The target is a bacterial CBS domain-containing protein.

Target sequence: MFLVKNIMTRDVFTLTQTDSLSAARDLMDLARIRHIPIVDGQGNFAGLLTHRDILAAAVSELAGINRRTQDEIEAGIPIREIMQRDVCTVSADMPLKEAAKLLLEEKYGCLPVVSGKKLCGIITEADFLRLTIELMEAVEPED

Starting minibinder sequence: EEFSLFELVAFTLIFLEFMENGFFKDPKFIKEFKNILEALLDSDDEEDYEELMKKFRKALKEFFEKNPEFKEKFEEFMGLQ

This is the structural model for those sequences.
Amino acid sequence: MFLVKNIMTRDVFTLTQTDSLSAARDLMDLARIRHIPIVDGQGNFAGLLTHRDILAAAVSELAGINRRTQDEIEAGIPIREIMQRDVCTVSADMPLKEAAKLLLEEKYGCLPVVSGKKLCGIITEADFLRLTIELMEAVEPED
Amino acid sequence: EEFSLFELVAFTLIFLEFMENGFFKDPKFIKEFKNILEALLDSDDEEDYEELMKKFRKALKEFFEKNPEFKEKFEEFMGLQ
Repeated sequence: MFLVKNIMTRDVFTLTQTDSLSAARDLMDLARIRHIPIVDGQGNFAGLLTHRDILAAAVSELAGINRRTQDEIEAGIPIREIMQRDVCTVSADMPLKEAAKLLLEEKYGCLPVVSGKKLCGIITEADFLRLTIELMEAVEPED
Repeated sequence: EEFSLFELVAFTLIFLEFMENGFFKDPKFIKEFKNILEALLDSDDEEDYEELMKKFRKALKEFFEKNPEFKEKFEEFMGLQ
């Protein structure tokens, strides 16, 4: 039986509530990720920031601005102002099948993995892609 | 697009169930399908990624045609959405 901890990503890129939206957008671009768990100074899970949240904030805050001005404004917006706080989280010991059903129901495409309040990792579609490849190797015919 | 990745999660769950019960027919397609998934995981180029997603969707359709019991379970799972 697979558990969340068997496939989750443990080395997670995070930011804090006081980091800027500009920093978040840069991290998403550089690391090619669309989800950033937000933690406090103790490593406790505080929220989730998605690429969609950044785009929505740009539309709701400002209209008709150029890219340079948008970058300057985003540098002044702390993540806590737009991050999702009511986020479905899972435990590392949760059965993978249960976590996968939750992931399919979530619009964010990411489940933060927590132990108590502390962030332990994340589980995303990419983790399932890797698992599927491993399973296929296990049943693959001999060369 | 991202819709195909949600299908991959459902696929993985059903694949895991079939492995546990040993019910795979025609495993030769497994190697071809795996190679496409590996390429998706390694892709850095957006144009290559889109082409790989096209191949993925085609391979998934062929996999379902060769594994009707799997397709039935997959559709049942997705129909609950």

Every structure and binding outcome here comes from a computed model of the interface, not from measurement.

## Candidate 1: F77L

The binder's Phe77, in helix 4, lay against the target's Lys101 and Leu104. With leucine there, predicted affinity rose, and this candidate became the reference. Leu77 made no steady contact with the target, so its own packing did not explain the gain. Elsewhere, small rearrangements included a new salt bridge from binder Glu20 to target Lys97.

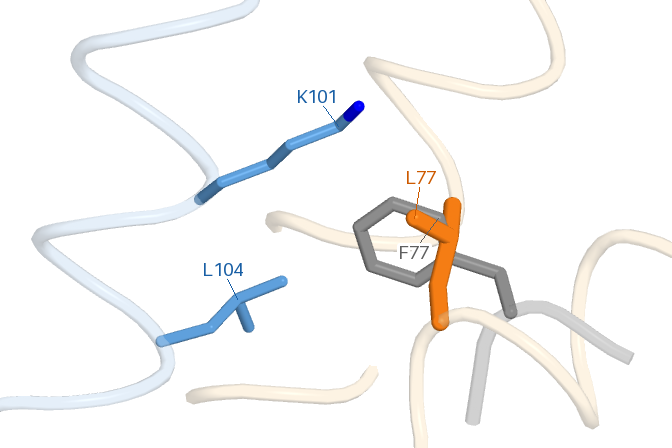
F77L beside target Lys101 and Leu104, with the old side chain gray, the new one orange and target residues blue. Throughout, dashed lines are the polar contacts of just the one model drawn; the text follows the consensus of the predictions, so the two can differ.

## Candidate 2: L8F, L16Y, E38L

In binder helix 1, Leu8 touched target Leu129, and Leu16 touched target Phe2, Leu131 and Leu135. Glu38, in helix 2, met target Ile133 near the like-charged Glu137. Predicted binding was far weaker, and the replacements were dropped. The complex could not be modelled reliably. The larger rings may have crowded helix 1 against the target, but no single replacement could be blamed.

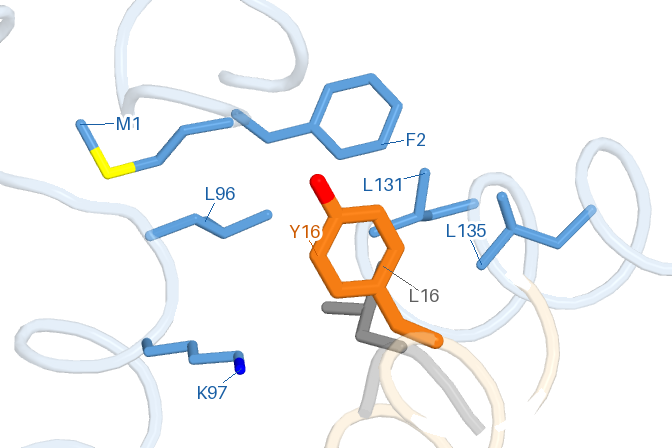
L16Y with target Phe2, Leu131, Leu135 and nearby residues.

## Candidate 3: L13T

Leu13 of binder helix 1 rested on target Lys97 and Ala100. Threonine caused a large fall in predicted affinity, and the reference stood. With no trustworthy pose, the cause was unclear. Threonine offers less nonpolar surface and favors helices less than leucine, which may have mattered in this sequence.

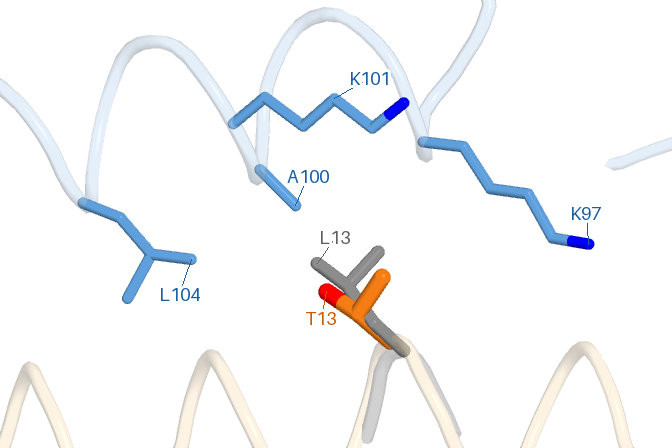
L13T with target Lys97, Ala100, Lys101 and Leu104.

## Candidate 4: F15L, L16P, E20R

Along binder helix 1, Phe15 covered target Leu135 and Met136, Leu16 met target Phe2, Leu131 and Leu135, and Glu20 paired with target Lys97. Predicted affinity decreased, so none was kept. Leu15 retained its partners, but Pro16 no longer reached Leu131, and Arg20 lost the salt bridge. Proline's tendency to disrupt helices was one plausible contributor.

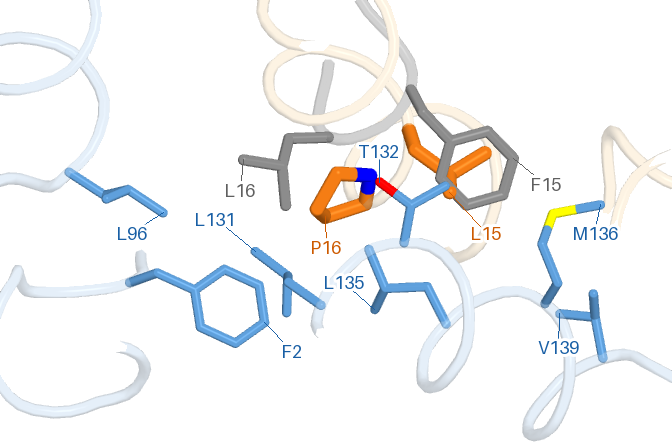
L16P and F15L with target Phe2, Leu131, Leu135, Met136 and their neighbors.

## Candidate 5: M19K

The binder's Met19, further along helix 1, touched target Val139. Lysine was predicted to be harmless but no better, and was not adopted. Lys19 leaned on target Leu135, probably through its hydrocarbon stem. The salt bridge from binder Glu20 to target Lys97 disappeared, which suggested that it contributed little.

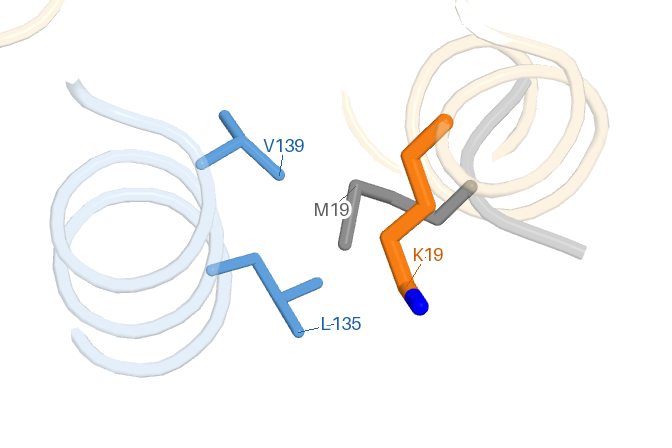
M19K with target Leu135 and Val139.

## Candidate 6: L13Y, F15W, E38Q

Binder Leu13 contacted target Lys97 and Ala100, binder Phe15 lay over target Leu135 and Met136, and binder Glu38 sat by target Ile133 and Glu137. The combination was predicted to be very harmful and was discarded. No dependable binding arrangement emerged. Tyrosine and tryptophan may have been too bulky for this face of helix 1, although neither was tested alone.

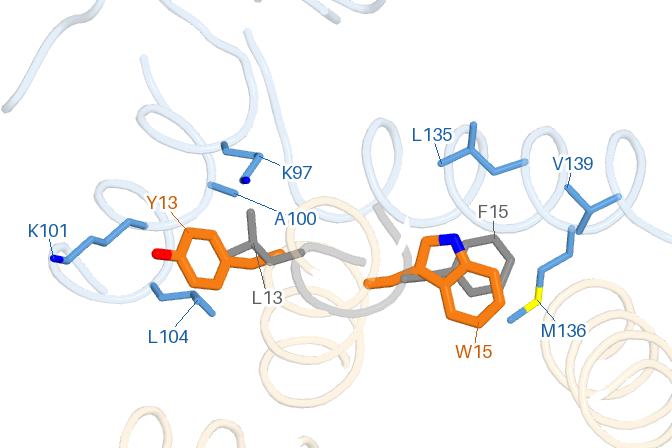
L13Y and F15W with target residues including Lys97, Ala100, Leu135 and Met136.

## Candidate 7: L13N, L16R, K34Y

Binder Leu13 and Leu16 lay against the target's Lys97 and Ala100, and its Phe2, Leu131 and Leu135, respectively. In helix 2, Lys34 ran along target Ile133, Met136 and Glu137 and paired with Glu140. Predicted affinity fell sharply, leaving the reference in place. The binder's placement was uncertain. Arginine may have brought charge into a nonpolar patch, while tyrosine could not form the salt bridge.

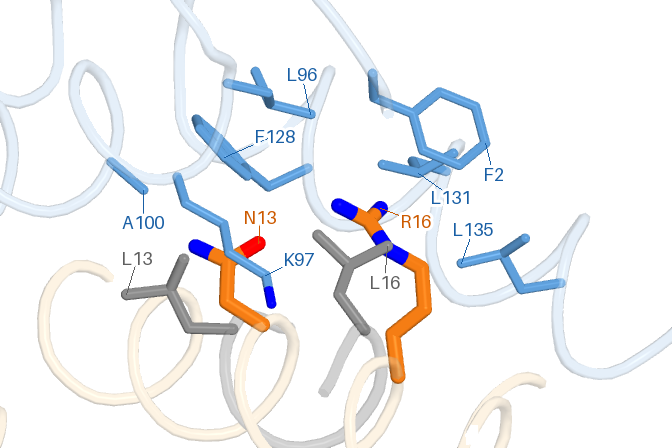
L16R and L13N, overlaid on the reference pose, with target residues including Phe2, Lys97, Ala100 and Leu135.

## Candidate 8: L8I, L13T, L41E

Binder Leu8 touched target Leu129, and binder Leu13 touched target Lys97 and Ala100. Leu41, in helix 2, met target Ala126, Leu129 and Arg130. Predicted affinity increased, and all three replacements entered the reference.

Ile8 and Thr13 kept the old partners, while Glu41 formed a salt bridge with Arg130 and touched target Ile133. Binder Glu17 paired with target Lys97, and binder Leu37 gained target Leu129. Charge pairing may have helped, but the credit could not be divided. L13T had been predicted to be very harmful alone, so its effect apparently depended on the accompanying replacements.

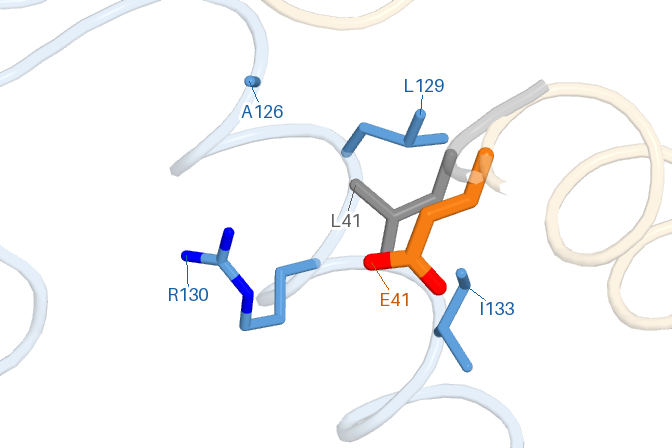
L41E with target Ala126, Leu129, Arg130 and Ile133.

## Candidate 9: V9I

Val9 of binder helix 1 nestled among target Ala100, Leu103, Leu104, Glu125 and Phe128. Isoleucine left predicted affinity essentially unchanged, so valine stayed. Ile9 touched the same residues, suggesting that this mostly nonpolar pocket could accept an extra carbon without benefiting from it.

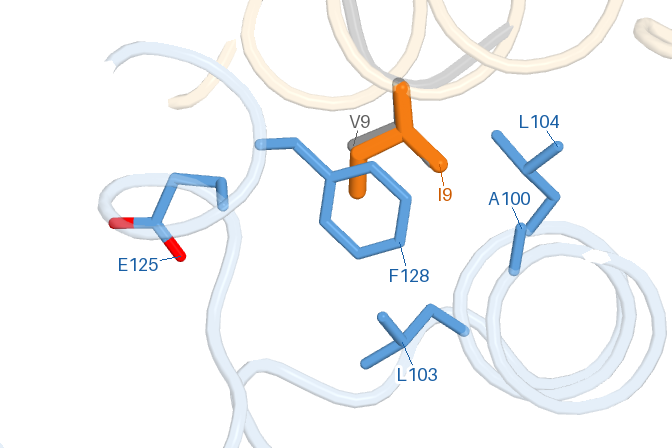
V9I among target Ala100, Leu103, Leu104, Glu125 and Phe128.

## Candidate 10: F6N, E38K, Q81A

Phe6, early in binder helix 1, touched target Leu104. So did the binder's terminal Gln81, which also hydrogen-bonded to that residue's backbone. Binder Glu38 rested on target Ile133, close to Glu137. Predicted binding was stronger, making this the new reference.

Asn6 and Ala81 still touched Leu104, though the hydrogen bond was gone. Lys38 kept Ile133 and formed a salt bridge with Glu137. Turning repulsion into attraction was the likeliest explanation, but E38K was not tested separately.

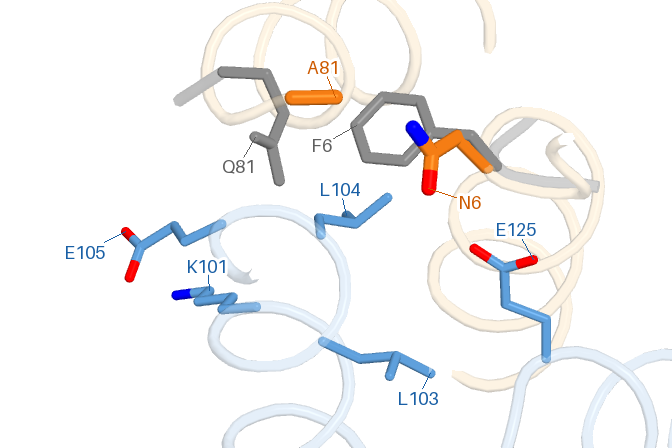
F6N and Q81A with target Leu104 and surrounding residues.

## Candidate 11: L77E

In the current reference, binder Leu77 did lie against target Lys101 and Leu104. Glutamate lowered predicted affinity and was set aside. Glu77 only grazed those residues and formed no salt bridge with the lysine. A charged group probably suited Leu104 and the lysine's hydrocarbon stem less well than leucine did.

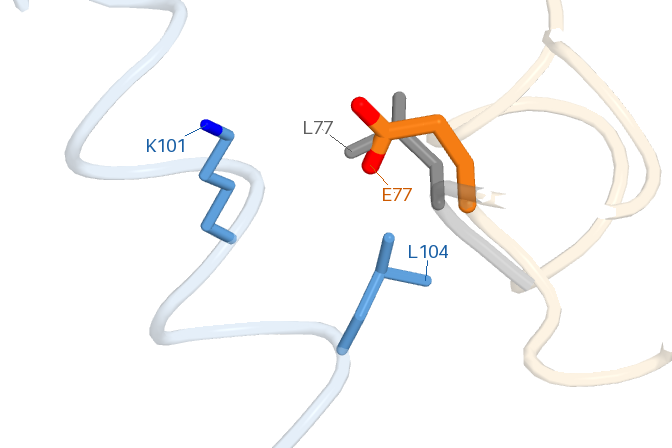
L77E with target Lys101 and Leu104.

## Candidate 12: V9I, L16A, L37F

Binder Val9 occupied the pocket by target Leu104 and Phe128, and binder Leu16 touched target Phe2 and Leu135. Leu37, in helix 2, spanned target Leu129, Thr132 and Ile133. Together the replacements were predicted to be neutral, and the reference remained. Ile9 and Phe37 preserved their contacts, whereas Ala16 reached only Phe2. New hydrogen bonds from binder Thr12 and Glu20 to the target backbone may have offset the lost packing.

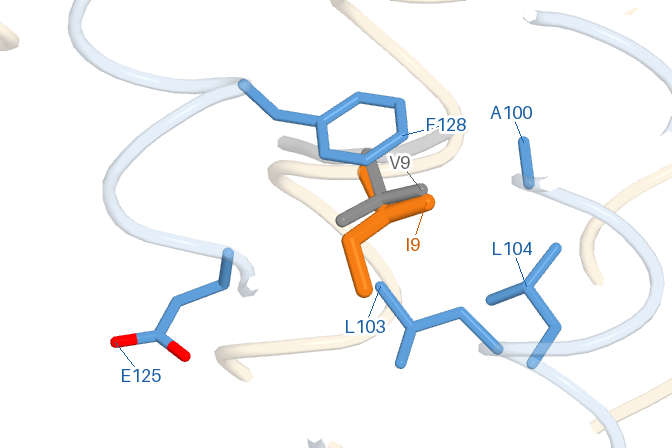
V9I with target Ala100, Leu103, Leu104, Glu125 and Phe128.

## Candidate 13: F33Y

The binder's Phe33, in helix 2, leaned on target Met136. Predicted affinity fell steeply with tyrosine, which was not retained. Tyr33 kept Met136 and also reached target Thr132, so lost contacts were not the explanation. The added hydroxyl may have been forced into a tight, nonpolar space without a hydrogen-bonding partner.

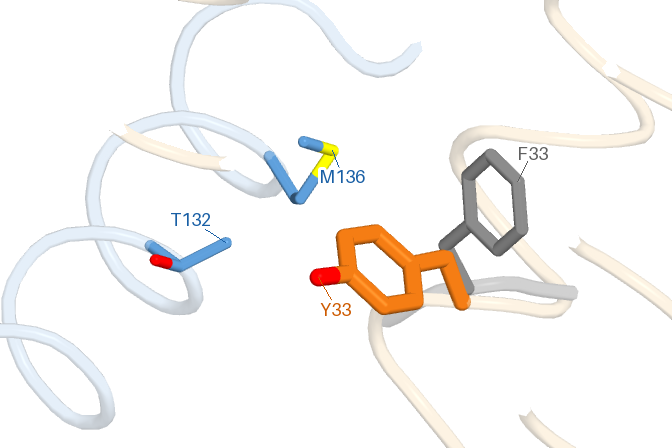
F33Y with target Thr132 and Met136.

## Candidate 14: V9L, F33Y, K38R

Binder Val9 sat among target Ala100, Leu103, Leu104, Glu125 and Phe128. Binder Phe33 touched target Met136, and binder Lys38 met target Ile133 and paired with Glu137. Predicted binding was much weaker, and the reference was kept.

The binder shifted on the target. Leu9 retained only Leu104 and Glu125, Tyr33 moved to target Phe2, and Arg38 had no steady partner. Leucine's different branching may have fitted the pocket poorly, but F33Y alone had already produced a large predicted loss.

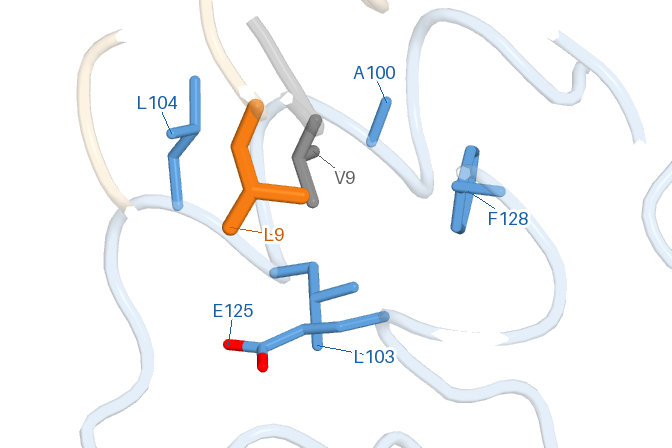
V9L with target Ala100, Leu103, Leu104, Glu125 and Phe128.

## Candidate 15: E20D

Binder Glu20 now only brushed target Met1 and Phe2. Shortening it to aspartate made no real difference to predicted affinity, and glutamate stayed. Asp20 had no lasting contact with the target, consistent with a peripheral position.

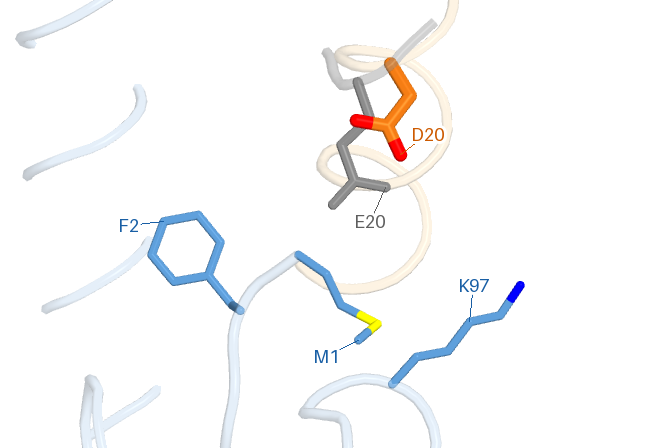
E20D with target Met1, Phe2 and Lys97.

## Candidate 16: L5D

Leu5, in the loop before binder helix 1, lay against target Glu125 and made a backbone hydrogen bond to it. Aspartate was predicted to be harmful and was not carried forward. Asp5 still touched Glu125, but the hydrogen bond was lost and the negative charges sat close together, probably repelling each other.

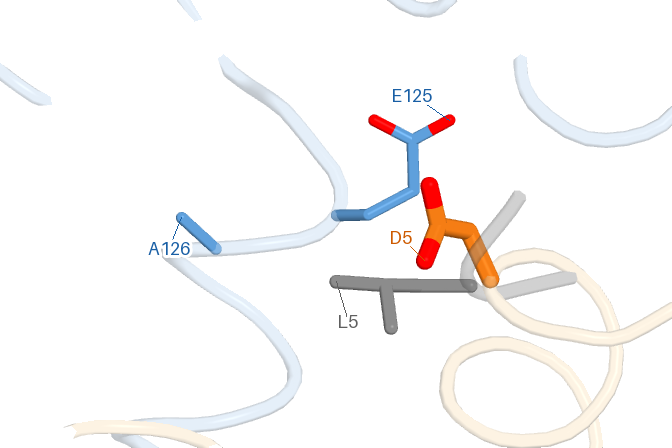
L5D with target Glu125 and Ala126.

## Final design

Candidate 10 was the best overall, carrying F6N, L8I, L13T, E38K, L41E, F77L and Q81A. Its interface was modelled with confidence, and its predicted binding was far stronger than that of the starting design.

Final sequence: EEFSLNEIVAFTTIFLEFMENGFFKDPKFIKEFKNILKALEDSDDEEDYEELMKKFRKALKEFFEKNPEFKEKFEELMGLA

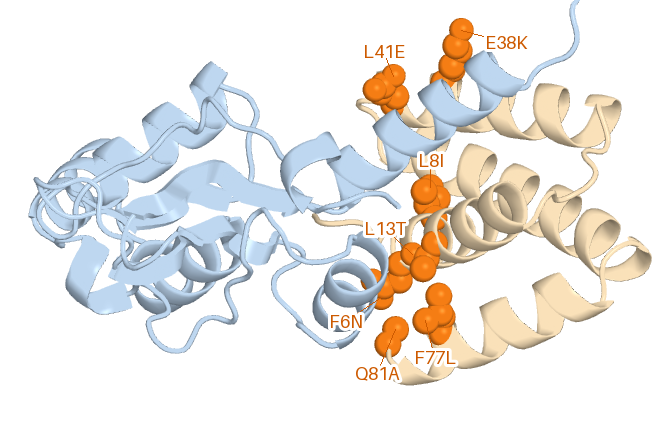
The final complex, with the target pale blue, the binder pale orange and side chains that differ from the start as orange spheres.

## What the predictions favored

The predictions favored a largely nonpolar binder face against the target's helices. Valine or isoleucine at binder position 9 suited the pocket by target Leu104 and Phe128, and binder Thr12 hydrogen-bonded to target Thr132. The binder's Phe11, Phe15, Ile30 and Phe33 gathered around target Met136, while its Ile8, Leu16 and Leu37 covered target Leu129, Phe2, Leu135 and Ile133. At binder position 77, leucine was preferred to phenylalanine or glutamate.

Complementary charge appeared useful at the edges, with binder Lys34 facing target Glu140 and binder Lys38 facing target Glu137. Binder Glu41 arrived in a favored combination, though its salt bridge to target Arg130 was absent from the final model. Binder positions 19 and 20 tolerated lysine and aspartate, respectively.

The clearest things to avoid in the binder were tyrosine at 33, aspartate at 5 beside target Glu125, glutamate at 77, and threonine at 13 without its accompanying replacements. Larger rings, proline or arginine along the contact face of helix 1 were also suspect, although they were tested only in combinations.